User: The target is an FeS cluster biogenesis domain-containing protein from Halomonadaceae, and the binder is an 87-residue minibinder.

Target: MKDVIDIDSNAADFIKQQGGVVTVRLSPRHGCCGGLANLAVAETRRPDDVHDYQHHTQDGISIYIAPELAAQGLRIGVEGWWKLRHLYVDGVAIQ

Starting design: NHLFLGGSLKEFKEFMKMMDEIVAEYNRRYDALERAREENAGGEEAHRRLERAIKELYRKYKRIIKEEIFMFFKEHPEFILVILKNQ

The two are predicted to dock like this:
């Protein structure tokens, strides 16, 4: 059985605290010198264009994910302190 | 003890509302800087400047929040366990 995306336990707790919804989307590229690390982002809200995303429920979290990113071995983590935290996406294919 | 907690509960709720507003402002500024970094066409120097701005924003708001928490706990030590459990 293959999860659409892995979510660290502390990231899952943060997502639940923020409303239980996460969106994983492609990051736009406009001549940036940053490498592949900016290809995927995760945010704790519903996407504006839900029709562009696959929708899954995993461990009580509602996940909207760009089809290109689903089941690619990606992982959602969280960094920061207290309420000043932000999700990030990491994985074998992108990292 | 109960009466004290009743009055302090109103002050705790007002404190948490203020903290929520501070966090919301941090998030708005963070989102703006992060979006600028995602869309940056200005090269490596501009990217590093945005990286520094994001780190400085985090440090500034962490300091503000720590100071507000310290001041609130100093006036209302009865809430130390509630604050520590607050996620």
């Amino acid at each position: 059985m293959k999860d659409v995306i892995d979510i660290d336990s502390n990231a899952a707790d943060f997502i639940k605290q923020q409303g239980g919804v996460v969106t994983v989307r492609l990051s736009p590229r406009h001549g940036c010198c940053g490498g592949l690390a900016n290809l995927a982002v995760a945010e704790t809200r519903r996407p504006d264009d839900v029709h562009d995303y696959q929708h899954h429920t995993q461990d009580g979290i509602s996940i909207y994910i760009a089809p290109e990113l689903a089941a690619q071995g990606l992982r959602i983590g969280v960094e920061g302190w207290w309420k000043l935290r932000h999700l990030y996406v990491d994985g074998v294919a992108i990292q | 003890n109960h009466l004290f907690l009743g009055g302090s509960l109103k002050e705790f709720k007002e404190f948490m509302k203020m903290m929520d507003e501070i966090v919301a402002e941090y998030n708005r500024r963070y989102d703006a800087l992060e979006r600028a970094r995602e869309e940056n066409a200005g090269g490596e120097e501009a990217h590093r400047r945005l990286e520094r701005a994001i780190k400085e924003l985090y440090r500034k708001y962490k300091r503000i929040i720590k100071e507000e928490i310290f001041m609130f706990f100093k006036e209302h030590p009865e809430f130390i366990l509630v604050i520590l459990k607050n996620q």

How does this design sit on the target?

Expert: The structures and binding outcomes here are all predictions, with no affinity measurements behind them. Two binder helices meet the target stretch from Gly80 to His86, which is mostly loop. On helix 1, Met19 rests against target Trp82, Val23 against target Lys83, and Tyr26 and Tyr30 against target His86. On helix 2, Tyr58, Lys62, Ile65 and Lys66 gather around target Trp81. Farther along, binder Glu38 forms a salt bridge with target Arg25.

User: Does the M19I mutant hold on to the target more tightly?

Expert: Seemingly yes, in the prediction, and it becomes the template, the design that further substitutions build on. Binder Met19 touches only target Trp82, while isoleucine also reaches Lys83. Binder Met16 and Asn86 gain contacts with that tryptophan, though binder Glu44 leaves target Cys33. The stiffer, branched side chain may seat the loop better.

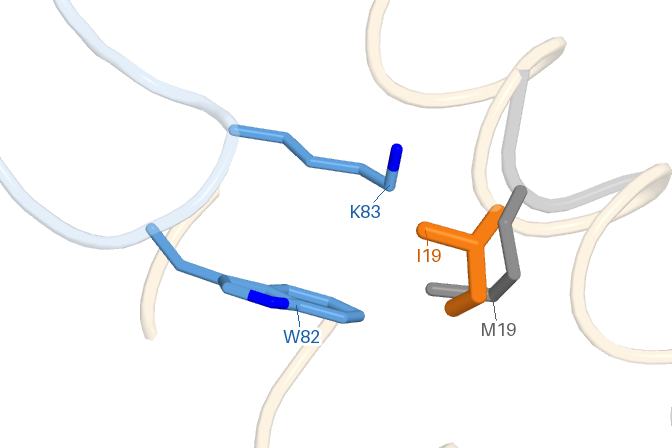
M19I beside target Trp82 and Lys83, with the old side chain gray, the new one orange and target residues blue. In every panel, a dashed line is a polar contact in that particular model; only those that persist from model to model count as bonds in the text.

User: Is binding worse or better with D20E/Y30E/I65V?

Expert: Far worse, as predicted, so the template stays. In it, binder Asp20 pairs with target Lys83, Tyr30 lies against target His86, and Ile65 touches target Trp81, Trp82 and Leu84. The mutant cannot be placed reliably. Lost hydrophobic surface is a plausible cause, but no single substitution can be blamed.

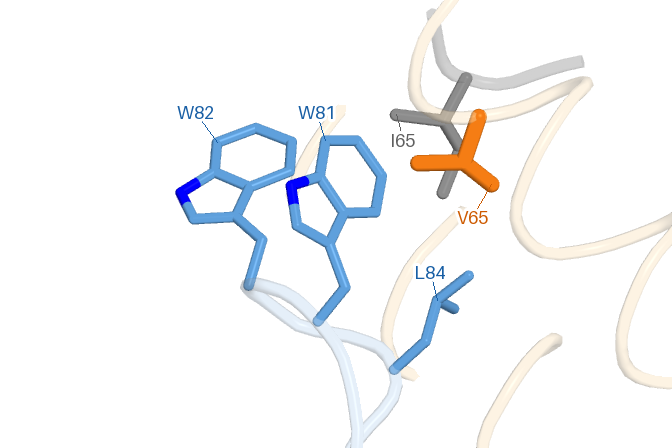
I65V laid onto the template's pose, with target Trp81, Trp82 and Leu84.

User: Is E39N/K62M/I69V predicted to improve on the template?

Expert: No, it is a step backward. Binder positions 62 and 69 still touch target Trp81 and Trp82 respectively, and 39 has no steady partner either way. Binder Tyr58 trades target Gly80 for a hydrogen bond to the Leu84 backbone. The smaller valine may cover its tryptophan less well, but the contacts leave the cause open.

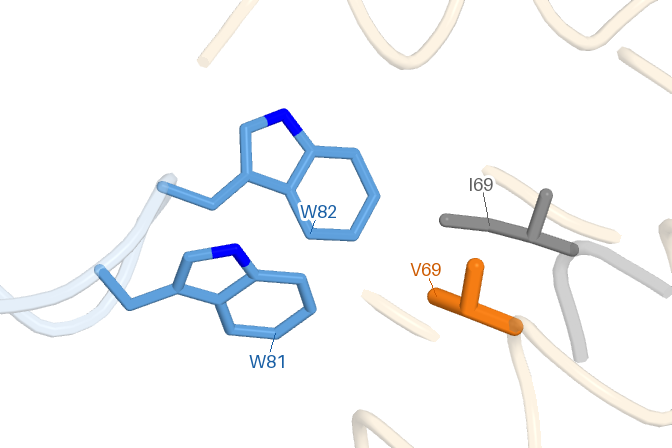
I69V beside target Trp81 and Trp82.

User: Does the K62W mutant grip the target more tightly?

Expert: Seemingly not; its predicted grip loosens greatly. Binder Lys62 lies against target Trp81, and with tryptophan there no dependable binding arrangement emerges. A slim, flexible chain probably fits where a rigid double ring cannot.

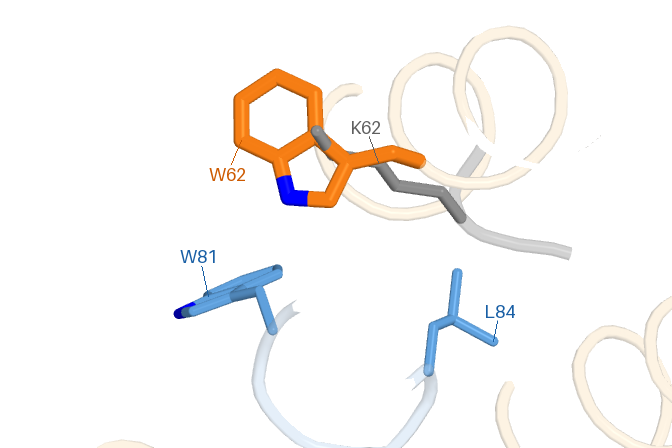
K62W beside target Trp81 and Leu84.

User: Is binding worse or better with Y26F/N27H/A41S?

Expert: Computed binding is far worse, and the placement is uncertain. Phenylalanine lacks the hydroxyl through which binder Tyr26 can hydrogen-bond to target His86. That may matter, but binder Asn27, which grazes the same histidine, changes too, as does Ala41, a binder loop residue with no steady contact.

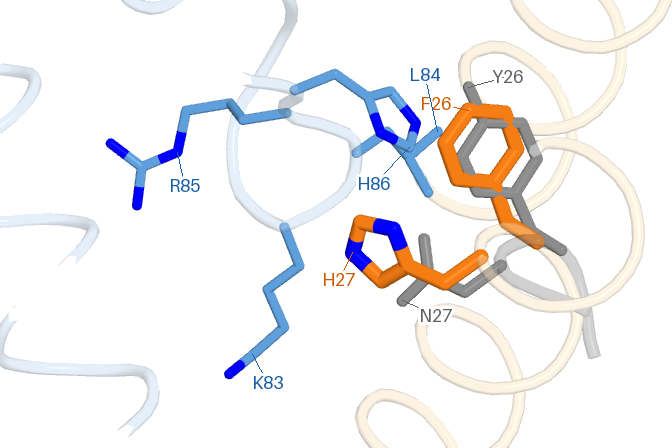
Y26F/N27H laid onto the template's pose, with target Lys83 through His86.

User: Is Y61N predicted to be an improvement?

Expert: No, a large step backward. Binder Tyr61 only brushes target Leu84, so its contacts do not explain why the mutant finds no clear docking position. The ring may support the binder's own helices.

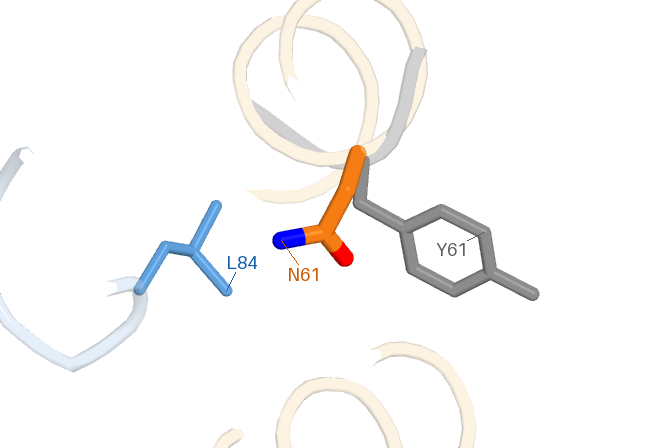
Y61N laid onto the template's pose, with target Leu84.

User: Does the Y58H mutant hold on more tightly?

Expert: Seemingly not; its modelled grip stays similar, and the template keeps Tyr58. The tyrosine lies against target Gly80, Trp81 and Leu84. Histidine still touches Gly80 and Leu84 and hydrogen-bonds to the Trp81 and Leu84 backbone, while binder Asn86 loses its bond to target Trp82. Gains and losses appear to cancel.

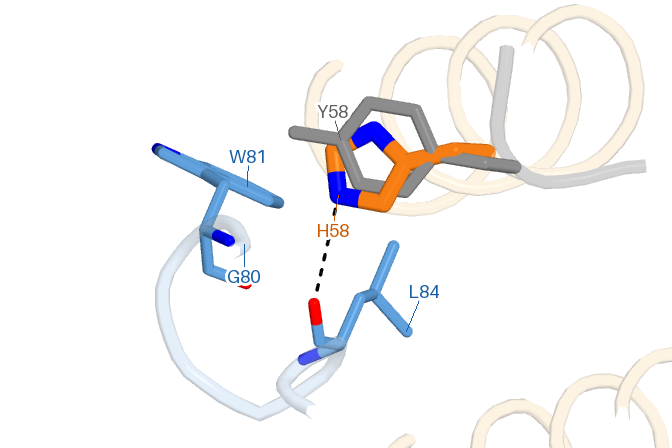
Y58H beside target Gly80, Trp81 and Leu84.

User: Is binding worse or better with N27R/A36E/E39R?

Expert: Better, by prediction, and all three substitutions enter the template. Where binder Asn27 only grazes target His86, arginine hydrogen-bonds to it and to the backbone of target Lys83 and Arg85. Its length and multiple donors suit exposed backbone carbonyls. Binder positions 36 and 39 have no steady contact before or after, so Arg27 is the likeliest contributor, though this mutant does not isolate it.

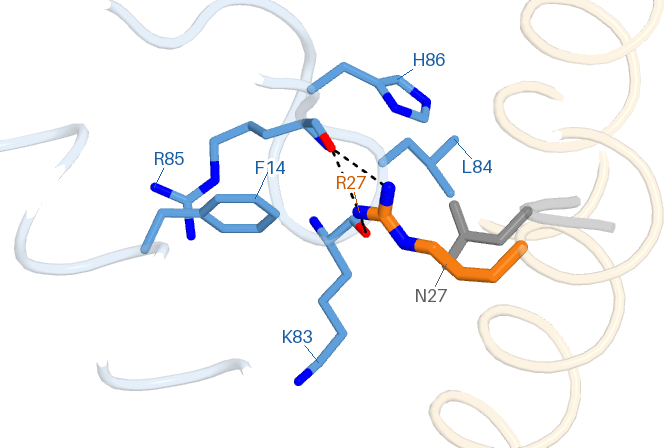
N27R beside target Phe14 and Lys83 through His86.

User: Is R27Y/H47T/Y58D predicted to improve on that template?

Expert: No, it is a large step backward, with no trustworthy pose. It removes binder Arg27's hydrogen bonds, the His47 ring beside target His30, and the Tyr58 ring against target Gly80 and Leu84. Aspartate probably suits that nonpolar spot poorly, but the effects cannot be separated.

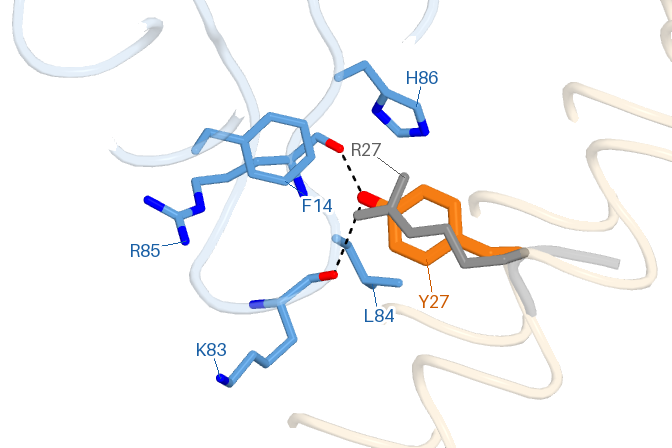
R27Y beside target Phe14 and Lys83 through His86.

User: Does the R27N mutant hold on more tightly?

Expert: Seemingly not; its predicted grip loosens. Asparagine gives up the hydrogen bonds to target Lys83, Arg85 and His86, and just skims the histidine. Because binder Glu36 and Arg39 remain, this reversal isolates the value of Arg27.

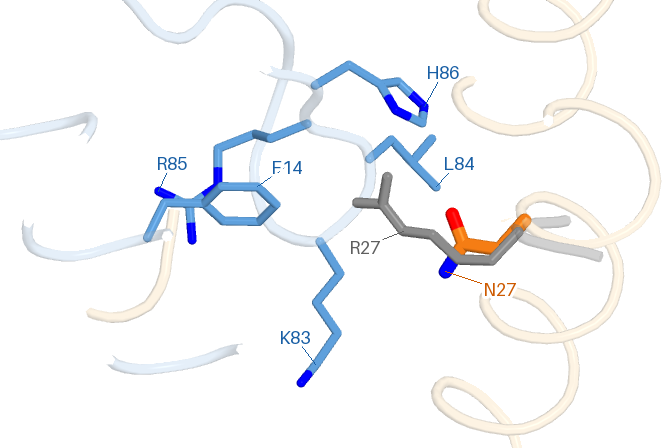
R27N beside target Phe14 and Lys83 through His86.

User: Is binding worse or better with E44L/Y58L/K62V?

Expert: It is expected to be far worse, and no reliable complex emerges. In the template, binder Tyr58 hydrogen-bonds to the backbone of target Trp81, Lys62 rests against that residue, and Glu44 skims target His30 and Gly31. Leucine cannot make the tyrosine's bond and valine lacks lysine's reach, either of which could contribute.

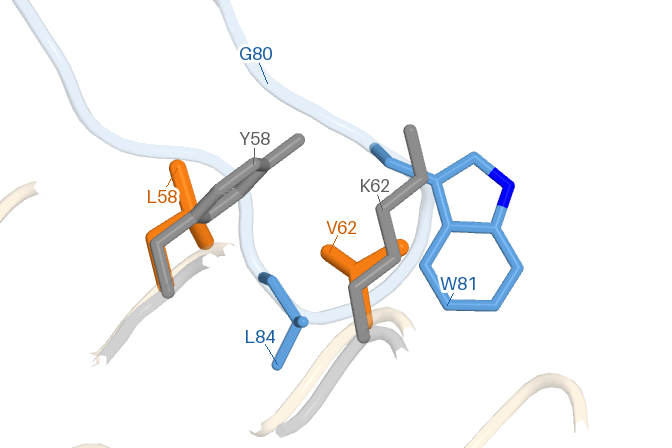
Y58L/K62V laid onto the template's pose, with target Gly80, Trp81 and Leu84.

User: Is V23L predicted to be an improvement?

Expert: No, a large step backward. Binder Val23 sits against target Lys83, and with leucine the binder has no settled position. Such sensitivity to one extra carbon and a shifted branch suggests a tight space.

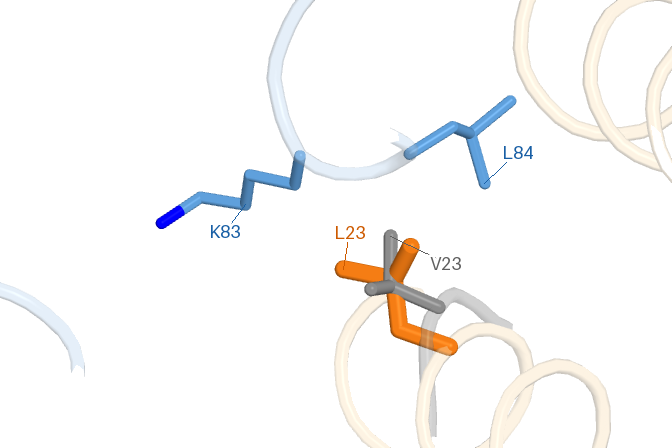
V23L beside target Lys83 and Leu84.

User: Does the I83F mutant grip more tightly?

Expert: Seemingly yes, as modelled, and it becomes the template. Binder Ile83, on helix 3, makes no lasting target contact, whereas phenylalanine reaches target Trp82. Binder Gln87 also gains packing and a hydrogen bond there. The larger ring probably helps enclose the tryptophan from another side.

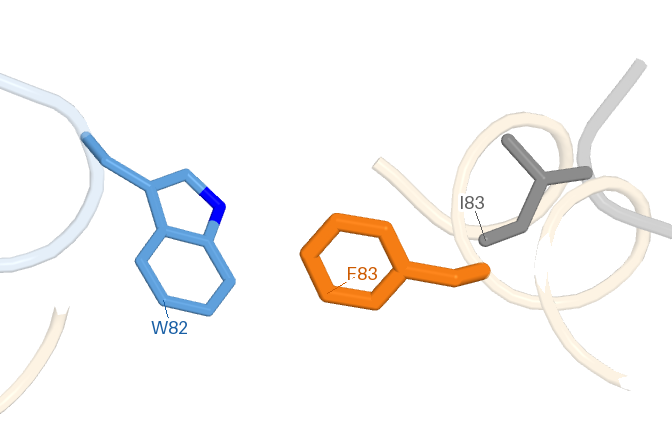
I83F beside target Trp82, with the old binder laid onto the new pose.

User: Is binding worse or better with E38A?

Expert: Worse, in the prediction. Binder Glu38 forms salt bridges with target Arg25 and Arg29 and hydrogen-bonds to Ser27. Alanine merely brushes target Pro28 and Arg29, and binder Asp31 loses its bridge to target Arg45. This basic patch appears to favor an acidic partner.

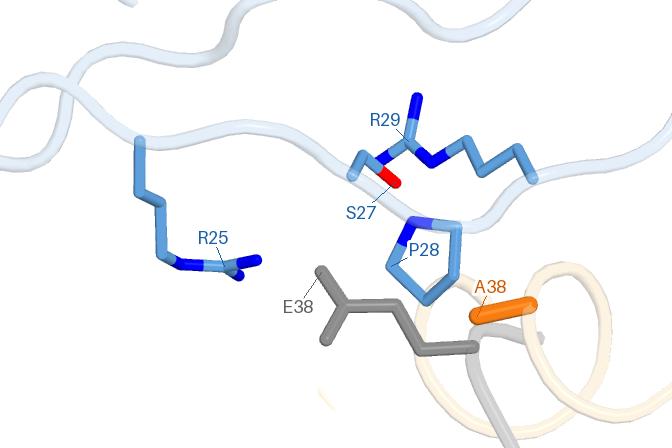
E38A beside target Arg25, Ser27, Pro28 and Arg29.

User: Is I19A predicted to improve on the template?

Expert: No, it is a step backward. Binder Ile19 touches target Trp82 and Lys83, while alanine keeps only Trp82. A methyl group seems too short to span both.

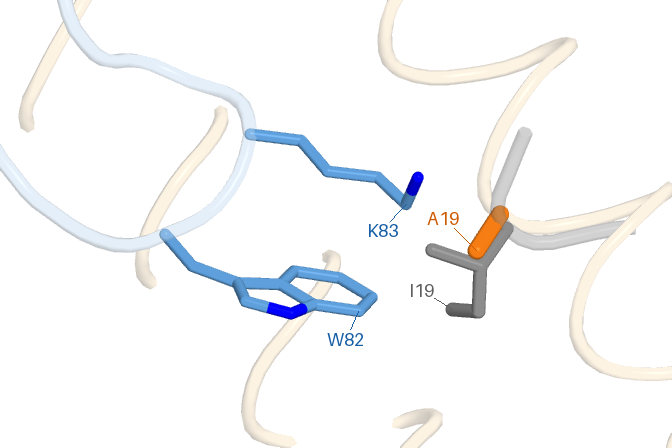
I19A beside target Trp82 and Lys83.

User: Does the H47Y mutant hold on more tightly?

Expert: Seemingly not; its computed grip stays similar, so the template is unchanged. Binder His47 lightly touches target Arg29 and His30. Tyrosine settles against Arg29, and binder Glu38 and Ala41 pick up target Pro28. These extra contacts bring no clear gain, perhaps because they lie at the interface's edge.

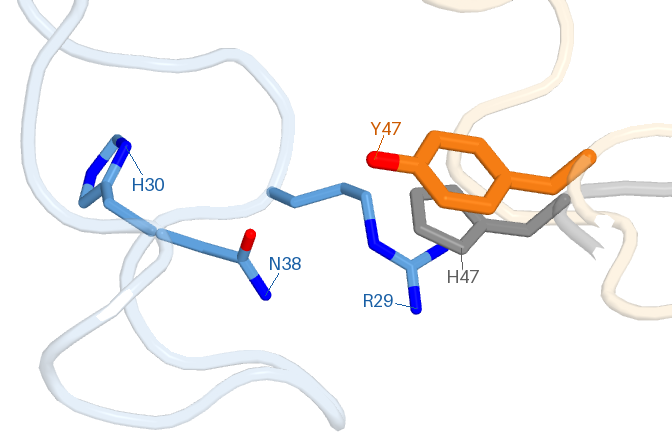
H47Y beside target Arg29, His30 and Asn38.

User: Is binding worse or better with Y26R/R27P/I65F?

Expert: Far worse, by prediction, with no credible placement. Binder Tyr26 and Arg27 both hydrogen-bond to target His86, and both are replaced. Proline may also distort helix 1, while phenylalanine may crowd binder Ile65's place among target Trp81, Trp82 and Leu84. Their separate shares are unknown.

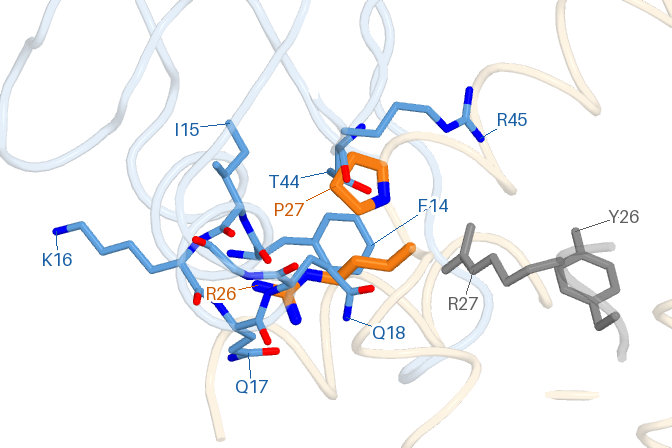
Y26R/R27P laid onto the template's pose, with target Phe14 through Gly19, Thr44 and Arg45.

User: Is R27Q predicted to be an improvement?

Expert: No, a step backward. Like asparagine, glutamine only grazes target His86 and misses arginine's bonds to the target backbone, so polarity without reach seems insufficient. Binder Asp31 also loses target Arg45, and binder Glu38 comes near the like-charged target Glu43.

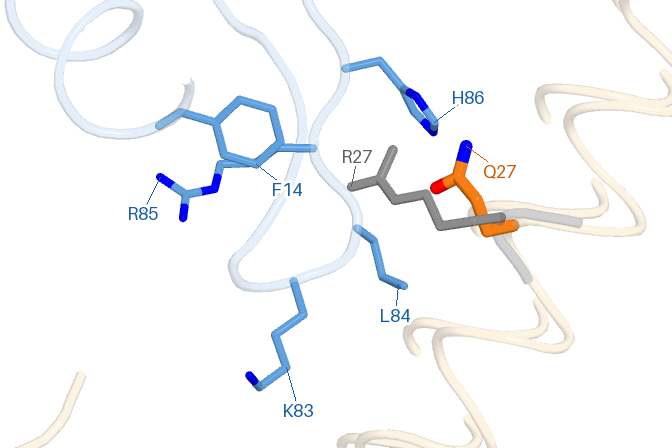
R27Q beside target Phe14 and Lys83 through His86.

User: Does the I19K mutant grip more tightly?

Expert: Seemingly not; its predicted grip loosens greatly. Lysine keeps isoleucine's contact with target Trp82 but loses Lys83. Binder Met16 also leaves that tryptophan, and binder Asp20's salt bridge to target Lys83 breaks. A positive charge in a hydrophobic spot beside another lysine probably costs more than simply shortening the side chain.

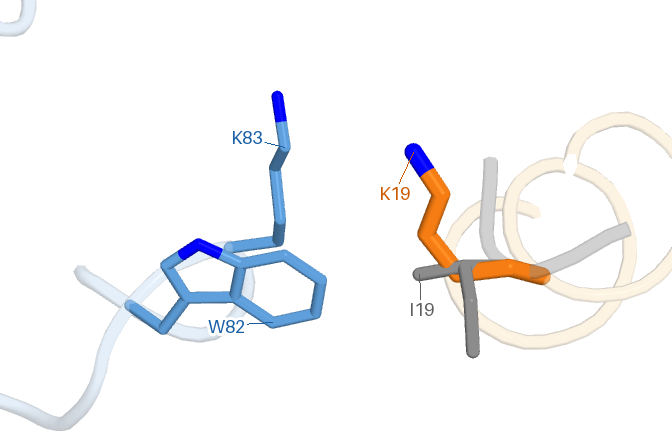
I19K beside target Trp82 and Lys83.

User: Which design is best overall, and what does this target want from a binder?

Expert: The best carries M19I/N27R/A36E/E39R/I83F and is predicted to bind far better than the start, with a confidently modelled interface.

Final design: NHLFLGGSLKEFKEFMKMIDEIVAEYRRRYDALERERERNAGGEEAHRRLERAIKELYRKYKRIIKEEIFMFFKEHPEFILVFLKNQ

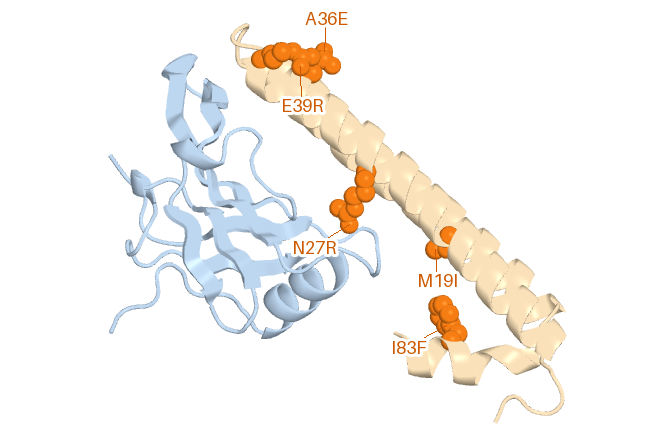
The final complex, with the target pale blue, the binder pale orange and side chains that differ from the start as orange spheres.

The predictions favor hydrophobic cover for target Trp82, with isoleucine at binder position 19 and phenylalanine at 83, alongside Met16, Ile65 and Ile69. They favor arginine at binder position 27 to reach target His86 and the neighboring backbone, and glutamate at 38 to meet target Arg25 and Arg29. At binder position 58, tyrosine and histidine, both rings that can hydrogen-bond, serve about equally.

They disfavor alanine and especially lysine at binder position 19, shorter amides at 27, and removing the acid at 38. They also favor keeping binder Tyr61 despite its slight contact, and avoiding extra bulk where the fit appears close, as with leucine for binder Val23 or tryptophan for Lys62.